The target is an FAD/NAD(P)-binding domain-containing protein from Alicyclobacillaceae.

Target sequence: MDVLIIGGGVAGLSCALYTRKAGMKTLVLDQQKSQISQVKAVFNYPGVAQPISGDQWLSEARQQVTQLGGEIVTATVTGFTTKDRPYTVQTEDGQSYTAPYLVLAVNLGYELLTKHDFTLSVNEHVPSKKIRYVNETSFDGKTPYEGIYVAGLLANVPSQSVIAAGQGAFVGVQIASDFLQKPFMWHD

Starting antibody Fv, with heavy (HC) and light (LC) chains each numbered sequentially: VH: EVQLVESGAEVKKPGSSVKVSCKASGGTFSKAEYSWVRQAPGQGLEWMGGIYPEYGKINYAQKFQGRVTITADRSTSTVYMELSGLRSEDTAVYYCARRDDDDYDDETTLWGRGTLVTVSS VL: QSVLTQPPSASGTPGQRVTISCSGSSSDIDYNEVYWYQQLPGTAPKLLIYRDNKRASGVPDRFSGSKSGTSASLAISGLRSEDEADYYCATEDLFDIIKVFGGGTKLTVL

Backbone model:
């Protein structure tokens, strides 16, 4: 694999779409239900003129990723490495995956990050003050570990699906550009 | 060692209002979530609403919407709950609870001792 | 709207393992954080478990929390007479300031 994406929500799928378009071997490890699944009708996403359910949005996004040759596997991630590149991800079923690029797109259960040198702060865009982000990250999702990125709420963005999609796509473009050693651009 | 000191017991007539206070001492007042939870005699816990003073965010349980007002005073490190239109079924112990906004792996919730509010004619 | 259902009572003998259930919707249990509180007679509630399965500071490791789908559980191993109390589950919304309490379970130690 060229890139492993932990999390199959809005940000993770948006990232995967762009890494696949760039020709990168892309695996999404979908371990948690996305919060958009709780939305019965999506009104706040430009381009969705007739509201669809959050589940329908996810199904269509997954189809876009798989139609480009990306893989989406249901798996619970139990650990990953950060010390040396390439990075290894372990899953509960005993499988192990290795890639030079790792994207952390989880927004529930921050235990995977607190086991490592990642420090977390409250994402103050979210009223509950329960959502965290990785310290020292911004919209570009870059972490101190070369080739490790954060996507979605972990990048200290507001809880809005269209923002998560845009930020996830930006992470994908950055990974693709680094992989190709030139600016990546997708125009149809 | 944060402590929550609530105001004293009150006896109220039906139709009146009550304002209960909760003073936080020995910690950072504004970077915590405060909830008001009541318990009628022999009954369970019932969330009334909450406030995050640092953010100014307030929310109320649907059942109490329009009757409850929660406020915070940063200068005195005090959260208030005011309940209007009191009825006999509002007789309860009113608790203030504080959830600390610490590191992900070190969450605490502290409860006050409760304020008994009795509504009788 | 949200309802968390607990059995009204539970019982056990010293040394036993007792489990207290908390049932709700997937929206309440699976998609939010589950908390457990102990209330000894005549006292304020005390936090036992936060965020599904994390023990609060000072809580013995014989208390454990878990959840799956629409159900959460508090387990007490090595039951002691001082564990006789009311136990409440609660959910806390991940995005807004919203809490829901279960009806409570009176635990009797025989």
């Amino acid at each position: 694999m060229d890139v492993l994406i932990i999390g199959g929500g809005v940000a993770g799928l948006s990232c995967a779409l762009y890494t696949r378009k760039a020709g990168m071997k892309t695996l999404v490890l979908d371990q948690q239900k996305s919060q958009i699944s709780q939305v019965k009708a999506v009104f706040n996403y430009p381009g969705v003129a007739q509201p669809i359910s959050g589940d329908q949005w996810l199904s269509e996004a997954r189809q876009q990723v798989t139609q480009l040759g990306g893989e989406i596997v249901t798996a619970t991630v139990t650990g990953f490495t950060t010390k040396d590149r390439p990075y290894t991800v372990q899953t509960e079923d005993g499988q192990s995956y290795t890639a030079p690029y790792l994207v952390l797109a989880v927004n529930l259960g921050y235990e995977l990050l607190t086991k490592h040198d990642f420090t977390l702060s409250v994402n103050e865009h979210v009223p509950s003050k329960k959502i965290r982000y990785v310290n020292e990250t911004s919209f570009d999702g870059k972490t101190p570990y070369e080739g490790i990125y954060v996507a979605g709420l972990l990048a200290n963005v507001p809880s809005q699906s269209v923002i998560a999609a845009g930020q996830g796509a930006f992470v994908g473009v950055q990974i693709a550009s680094d992989f190709l050693q030139k600016p990546f651009m997708w125009h149809d | 060692e944060v402590q929550l000191v609530e105001s004293g017991a009150e006896v109220k007539k039906p139709g009146s209002s009550v304002k209960v206070s909760c003073k936080a001492s020995g910690g950072t007042f504004s970077k915590a979530e405060y909830s008001w939870v009541r318990q009628a005699p022999g009954q369970g816990l019932e969330w009334m609403g909450g406030i995050y003073p640092e953010y100014g965010k307030i929310n109320y349980a649907q059942k109490f919407q329009g009757r409850v007002t929660i406020t915070a005073d940063r200068s005195t490190s005090t959260v208030y709950m005011e309940l209007s239109g009191l009825r006999s079924e509002d007789t309860a112990v009113y608790y203030c609870a504080r959830r600390d906004d610490d590191d992900y792996d070190d969450e605490t919730t502290l409860w006050g001792r409760g304020t008994l509010v009795t509504v009788s004619s | 709207q949200s309802v968390l259902t607990q059995p009204p009572s539970a019982s056990g003998t010293p040394g036993q393992r007792v489990t207290i259930s908390c049932s709700g919707s997937s929206s309440d249990i699976d998609y939010n954080e589950v908390y457990w509180y102990q209330q000894l007679p005549g006292t304020a509630p005390k936090l036992l478990i936060y965020r599904d399965n994390k023990r609060a500071s000072g809580v013995p490791d014989r208390f454990s929390g878990s959840k799956s789908g629409t159900s959460a559980s508090l387990a007490i191993s090595g039951l002691r007479s001082e564990d006789e109390a009311d136990y409440y589950c609660a959910t806390e919304d991940l995005f807004d300031i919203i809490k829901v309490f279960g009806g409570g379970t009176k635990l009797t130690v025989l």

All structures and changes in binding described here are computational predictions, not experimental observations.

## Design 1: LC position 96

The first replacement was D to R at position 96, in LC CDR3, where the aspartate only grazed target P127 and S128. The design ranked far worse than the starting antibody, which remained the running best.

The model could not place the variant confidently, and such faint original contacts do not explain the drop. Possibly a long, positive side chain was unwelcome near target K129 and K130.

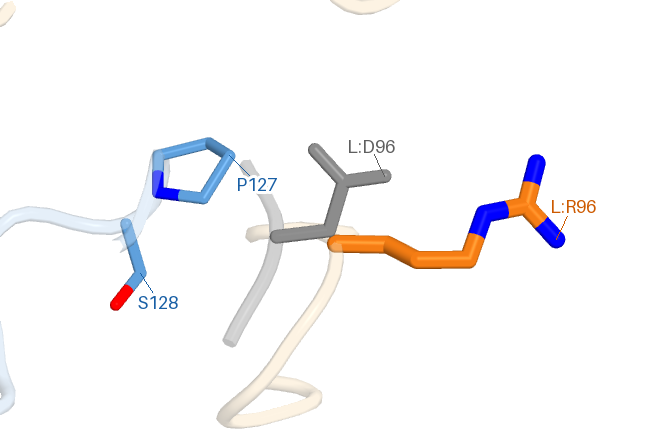
D to R at LC position 96, overlaid on the earlier pose near target P127 and S128, with the old side chain gray, the new one orange and target residues blue. Throughout, dashed lines are the polar contacts of just the one model drawn; some don't hold up in repeat predictions, and the text doesn't count them.

## Design 2: HC position 57

In HC CDR2, K57 lay against target P127. Replacing K to Y at position 57 was predicted to be beneficial, and this design became the running best.

The tyrosine kept the P127 contact, packed against target K129 and hydrogen-bonded to the backbone of target E124. Aromatic rings often stack well on proline, which may explain the gain.

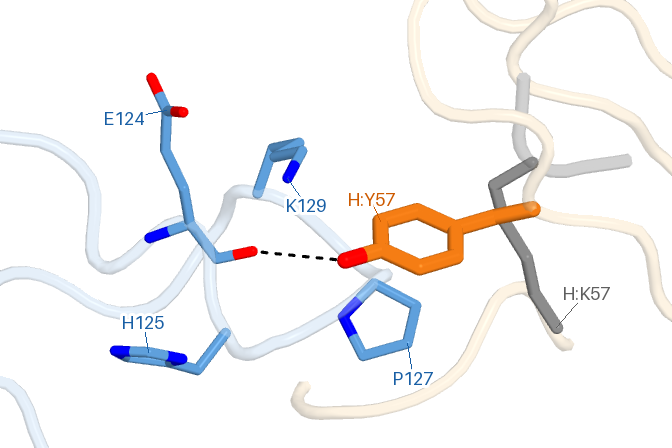
K to Y at HC position 57, with target E124, H125, P127 and K129.

## Design 3: HC position 104

Next came Y to A at position 104, in HC CDR3, removing a ring that rested on target R132 in the running best. The ranking hardly moved, and the tyrosine was retained.

Alanine made no lasting target contact, and HC Y57 lost its hydrogen bond to target E124. The ring apparently contributed little that the interface depended on.

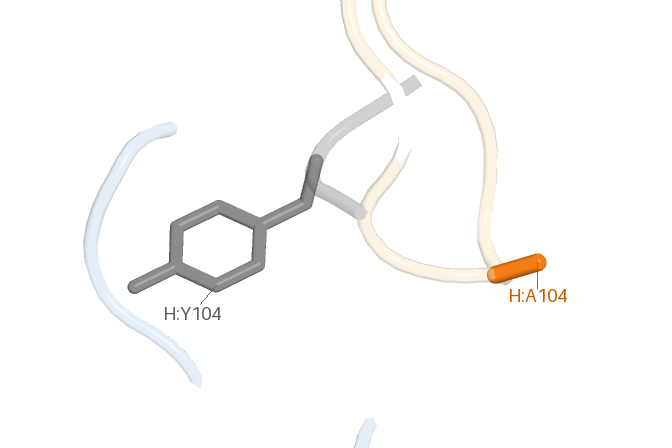
Y to A at HC position 104, with the old binder overlaid on the new pose and no target residue near enough to draw.

## Design 4: HC position 52

HC Y52, in CDR2, packed against target K129, and the replacement was Y to V at position 52. By the model, this design was more likely to bind, so it took over as the running best.

Valine still touched K129. HC K31 gained a backbone hydrogen bond to that lysine, and HC Y55 settled against target P127. Meanwhile, HC Y57 lost its contacts with target E124 and K129, and HC E54 drew near the like-charged E124. The smaller side chain may have let the loops fit more comfortably around K129.

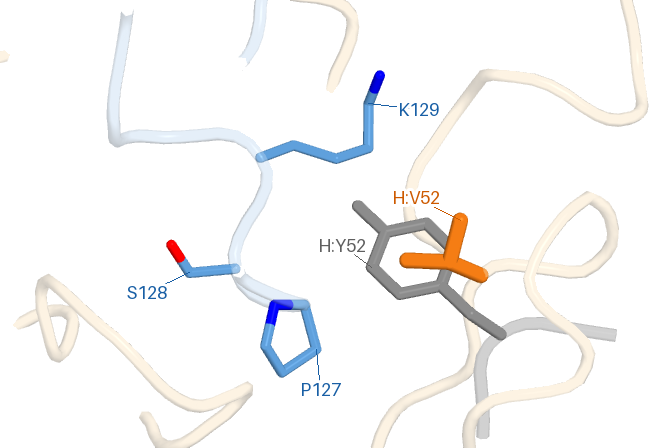
Y to V at HC position 52, with target P127, S128 and K129.

## Design 5: LC position 33

E to K at position 33 reversed the charge of an LC CDR1 residue that formed a salt bridge with target K130. The design ranked worse and was set aside.

The new lysine merely brushed target L108. HC E54 gained a salt bridge to target K129 amid other shifts, but that did not compensate. The likely cost was putting a positive charge where K130 had had an acidic partner.

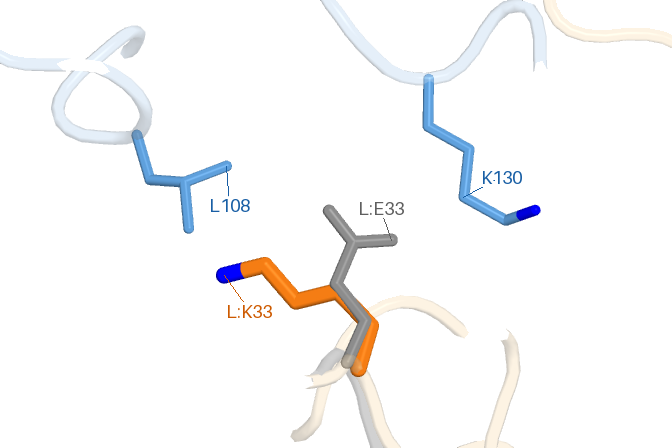
E to K at LC position 33, with target L108 and K130.

## Design 6: HC position 101

In HC CDR3, D101 held target R132 through a salt bridge and a backbone hydrogen bond. With D to N at position 101, the antibody was more likely to bind, by the model, and became the new running best.

Asparagine gave up the salt bridge but kept the backbone bond and added a hydrogen bond to the backbone of target K129. HC D102 also gained a backbone hydrogen bond to R132. Unlike a charged aspartate, an amide can donate hydrogen bonds, which probably suited this spot better than charge pairing did.

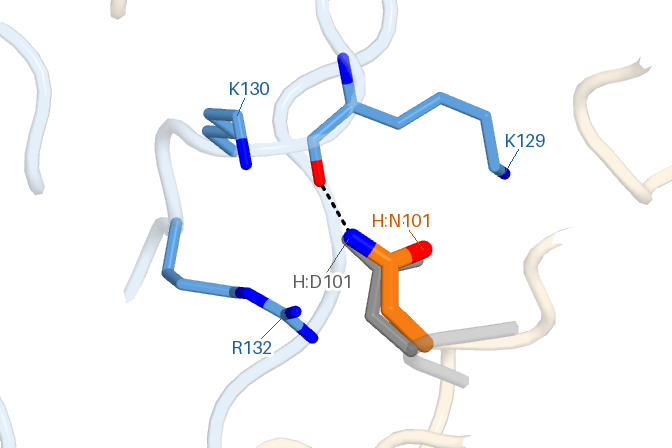
D to N at HC position 101, with target K129, K130 and R132.

## Design 7: LC position 94

L to M at position 94 altered an LC CDR3 residue that touched target L108 and bonded through its backbone to target S128. The replacement was predicted to be neutral and was not carried forward.

Methionine preserved the backbone bond and leaned on target K130 and I131 instead of L108. One hydrophobic contact seemed about as useful as another here.

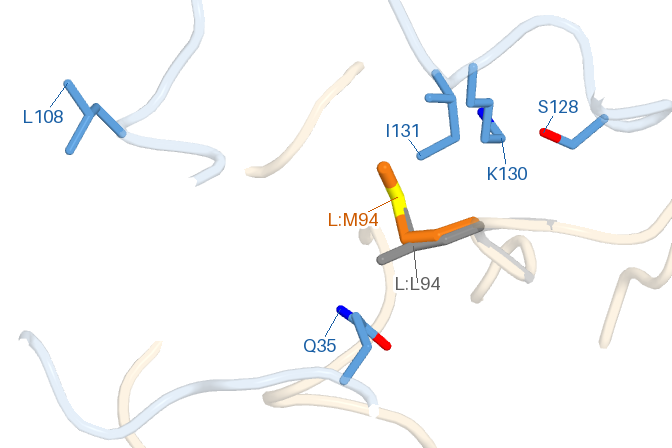
L to M at LC position 94, with target Q35, L108, S128, K130 and I131.

## Design 8: LC position 95

Neighboring LC F95 nestled among target Q35, V126, I131 and S159, with its backbone hydrogen-bonded to that of target S128. The replacement, F to Q at position 95, was predicted to be deleterious, so phenylalanine stayed.

Glutamine kept the backbone bond and hydrogen-bonded to S159, but the ring's packing was gone. A polar side chain was probably a poor substitute against the hydrophobic V126 and I131.

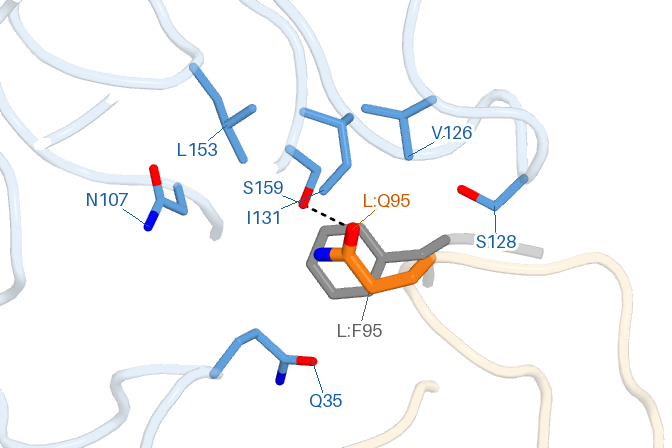
F to Q at LC position 95, with target Q35, N107, V126, S128, I131, L153 and S159.

## Design 9: HC position 57

By now HC Y57 rested only on target P127. Y to L at position 57 ranked worse than the running best, which kept its tyrosine.

Leucine also touched P127, but nearby HC Y55 lost its packing on target P127 and K129, gaining a hydrogen bond to target E124. Since tyrosine outranked both lysine and leucine, its flat ring may both suit the proline and help position its neighbor.

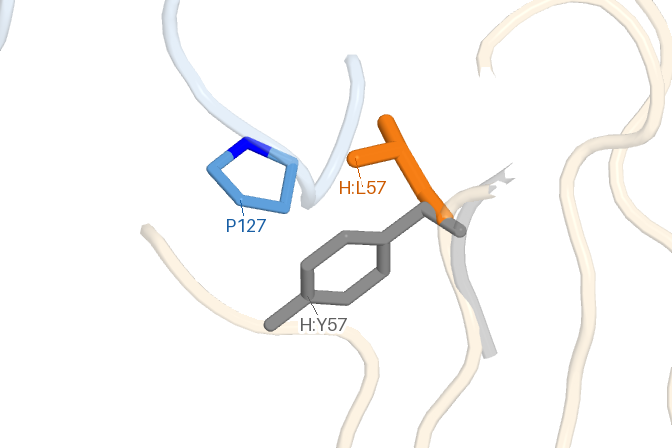
Y to L at HC position 57, with target P127.

## Design 10: HC position 104

In the running best, HC Y104 packed against target Y110, E111 and R132, hydrogen-bonding to E111 and the Y110 backbone. Y to L at position 104 left the ranking essentially unchanged and was not adopted.

Leucine touched Y110 and R132 without those hydrogen bonds. Together with the alanine result, this suggested that a well-connected residue can still be dispensable.

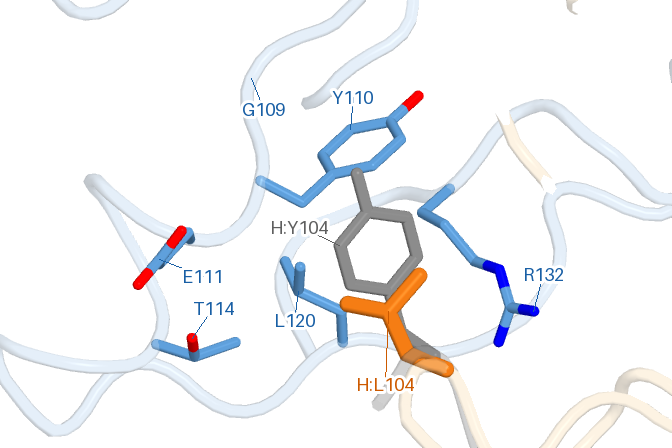
Y to L at HC position 104, with target G109, Y110, E111, T114, L120 and R132.

## Design 11: HC position 55

HC Y55, in CDR2, lay across target E124, P127 and K129. After Y to H at position 55, the antibody was about as likely to bind, by the model, and the running best stood.

Histidine touched only E124, adding a hydrogen bond to it, while HC D102 lost a salt bridge to K129. The gain and losses may have balanced, or simply mattered little.

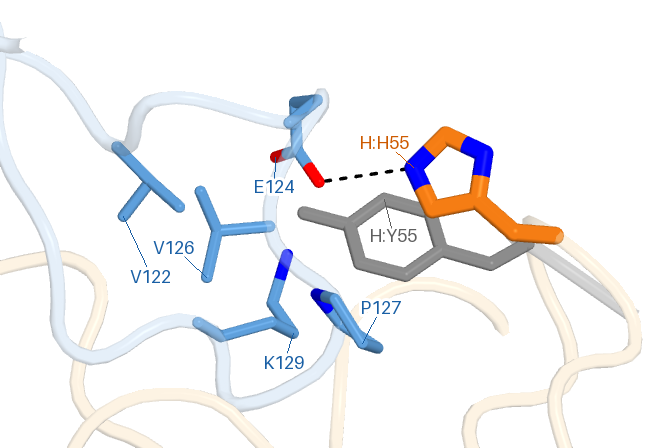
Y to H at HC position 55, with target V122, E124, V126, P127 and K129.

## Design 12: HC position 55

Y to F at position 55 removed just the hydroxyl from that same HC ring on target E124, P127 and K129. The predicted effect was neutral, so tyrosine remained.

Phenylalanine packed against the same residues, suggesting that the hydroxyl added little.

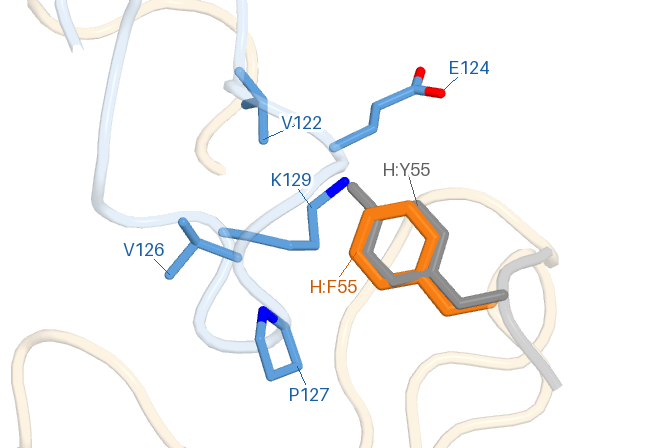
Y to F at HC position 55, with target V122, E124, V126, P127 and K129.

## Design 13: HC position 55

Y to L at position 55 put a branched side chain in place of the HC ring spanning target E124, P127 and K129. This design ranked about level with the running best and did not displace it.

Leucine reached only P127, and the salt bridge from HC D102 to K129 disappeared. Apparently neither that bridge nor a ring at this position was essential.

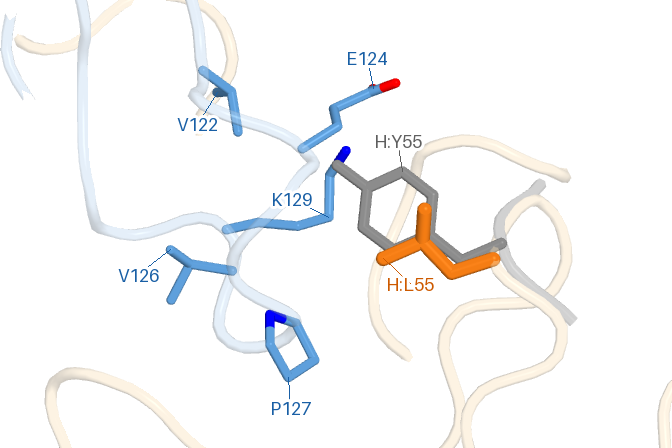
Y to L at HC position 55, with target V122, E124, V126, P127 and K129.

## Design 14: LC position 94

L to A at position 94 trimmed the LC residue that touched target L108 and bonded through its backbone to target S128. The model saw no appreciable change, and leucine was kept.

Alanine maintained both interactions. The backbone bond survived with leucine, methionine and alanine alike, so it may matter more than side-chain size.

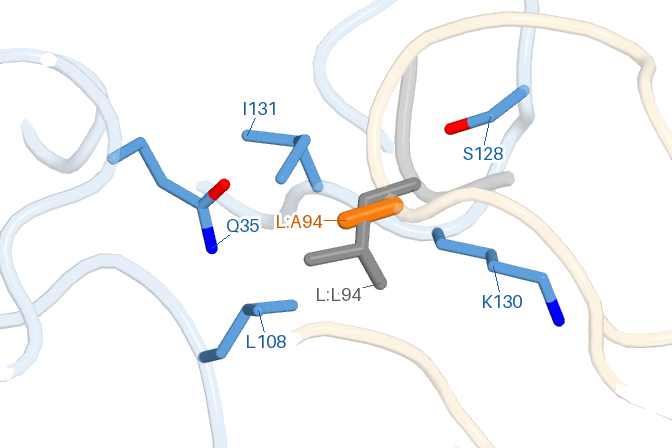
L to A at LC position 94, with target Q35, L108, S128, K130 and I131.

## The overall best

Design 6 was the overall best, combining K to Y at position 57, Y to V at position 52 and D to N at position 101, all in the HC. It ranked far better than the starting antibody, with a confidently predicted interface.

Its sequence: VH: EVQLVESGAEVKKPGSSVKVSCKASGGTFSKAEYSWVRQAPGQGLEWMGGIVPEYGYINYAQKFQGRVTITADRSTSTVYMELSGLRSEDTAVYYCARRDNDDYDDETTLWGRGTLVTVSS VL: QSVLTQPPSASGTPGQRVTISCSGSSSDIDYNEVYWYQQLPGTAPKLLIYRDNKRASGVPDRFSGSKSGTSASLAISGLRSEDEADYYCATEDLFDIIKVFGGGTKLTVL

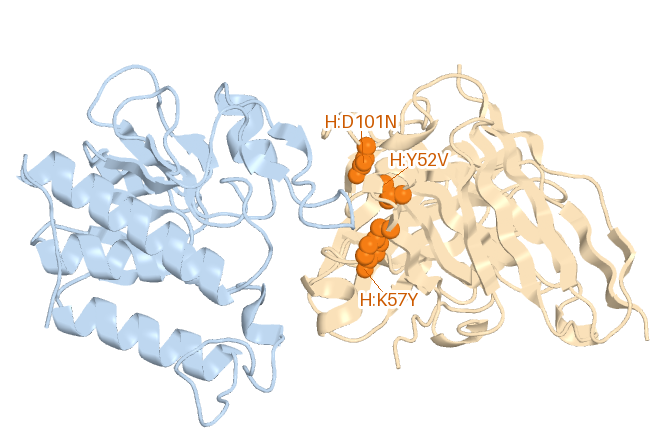
The whole final complex, with the target pale blue, the binder pale orange and side chains that differ from the start as orange spheres.

## What this target wants

The predictions favored a binder that gripped the target stretch from V126 to R132. On the HC, that meant an aromatic ring at 57 against target P127, a compact hydrophobic residue at 52 beside target K129, and a neutral amide at 101 bonding to the K129 backbone.

On the LC, they favored a large hydrophobic ring at 95 against target V126 and I131, and an acid at 33 facing target K130. LC Y35 and E92 also engaged K130, though neither was varied. HC 55, HC 104 and LC 94 tolerated every replacement tried, without any predicted gain.

The choices to avoid, by the model, were lysine at LC 33, glutamine at LC 95, leucine in place of tyrosine at HC 57 and, above all, arginine at LC 96.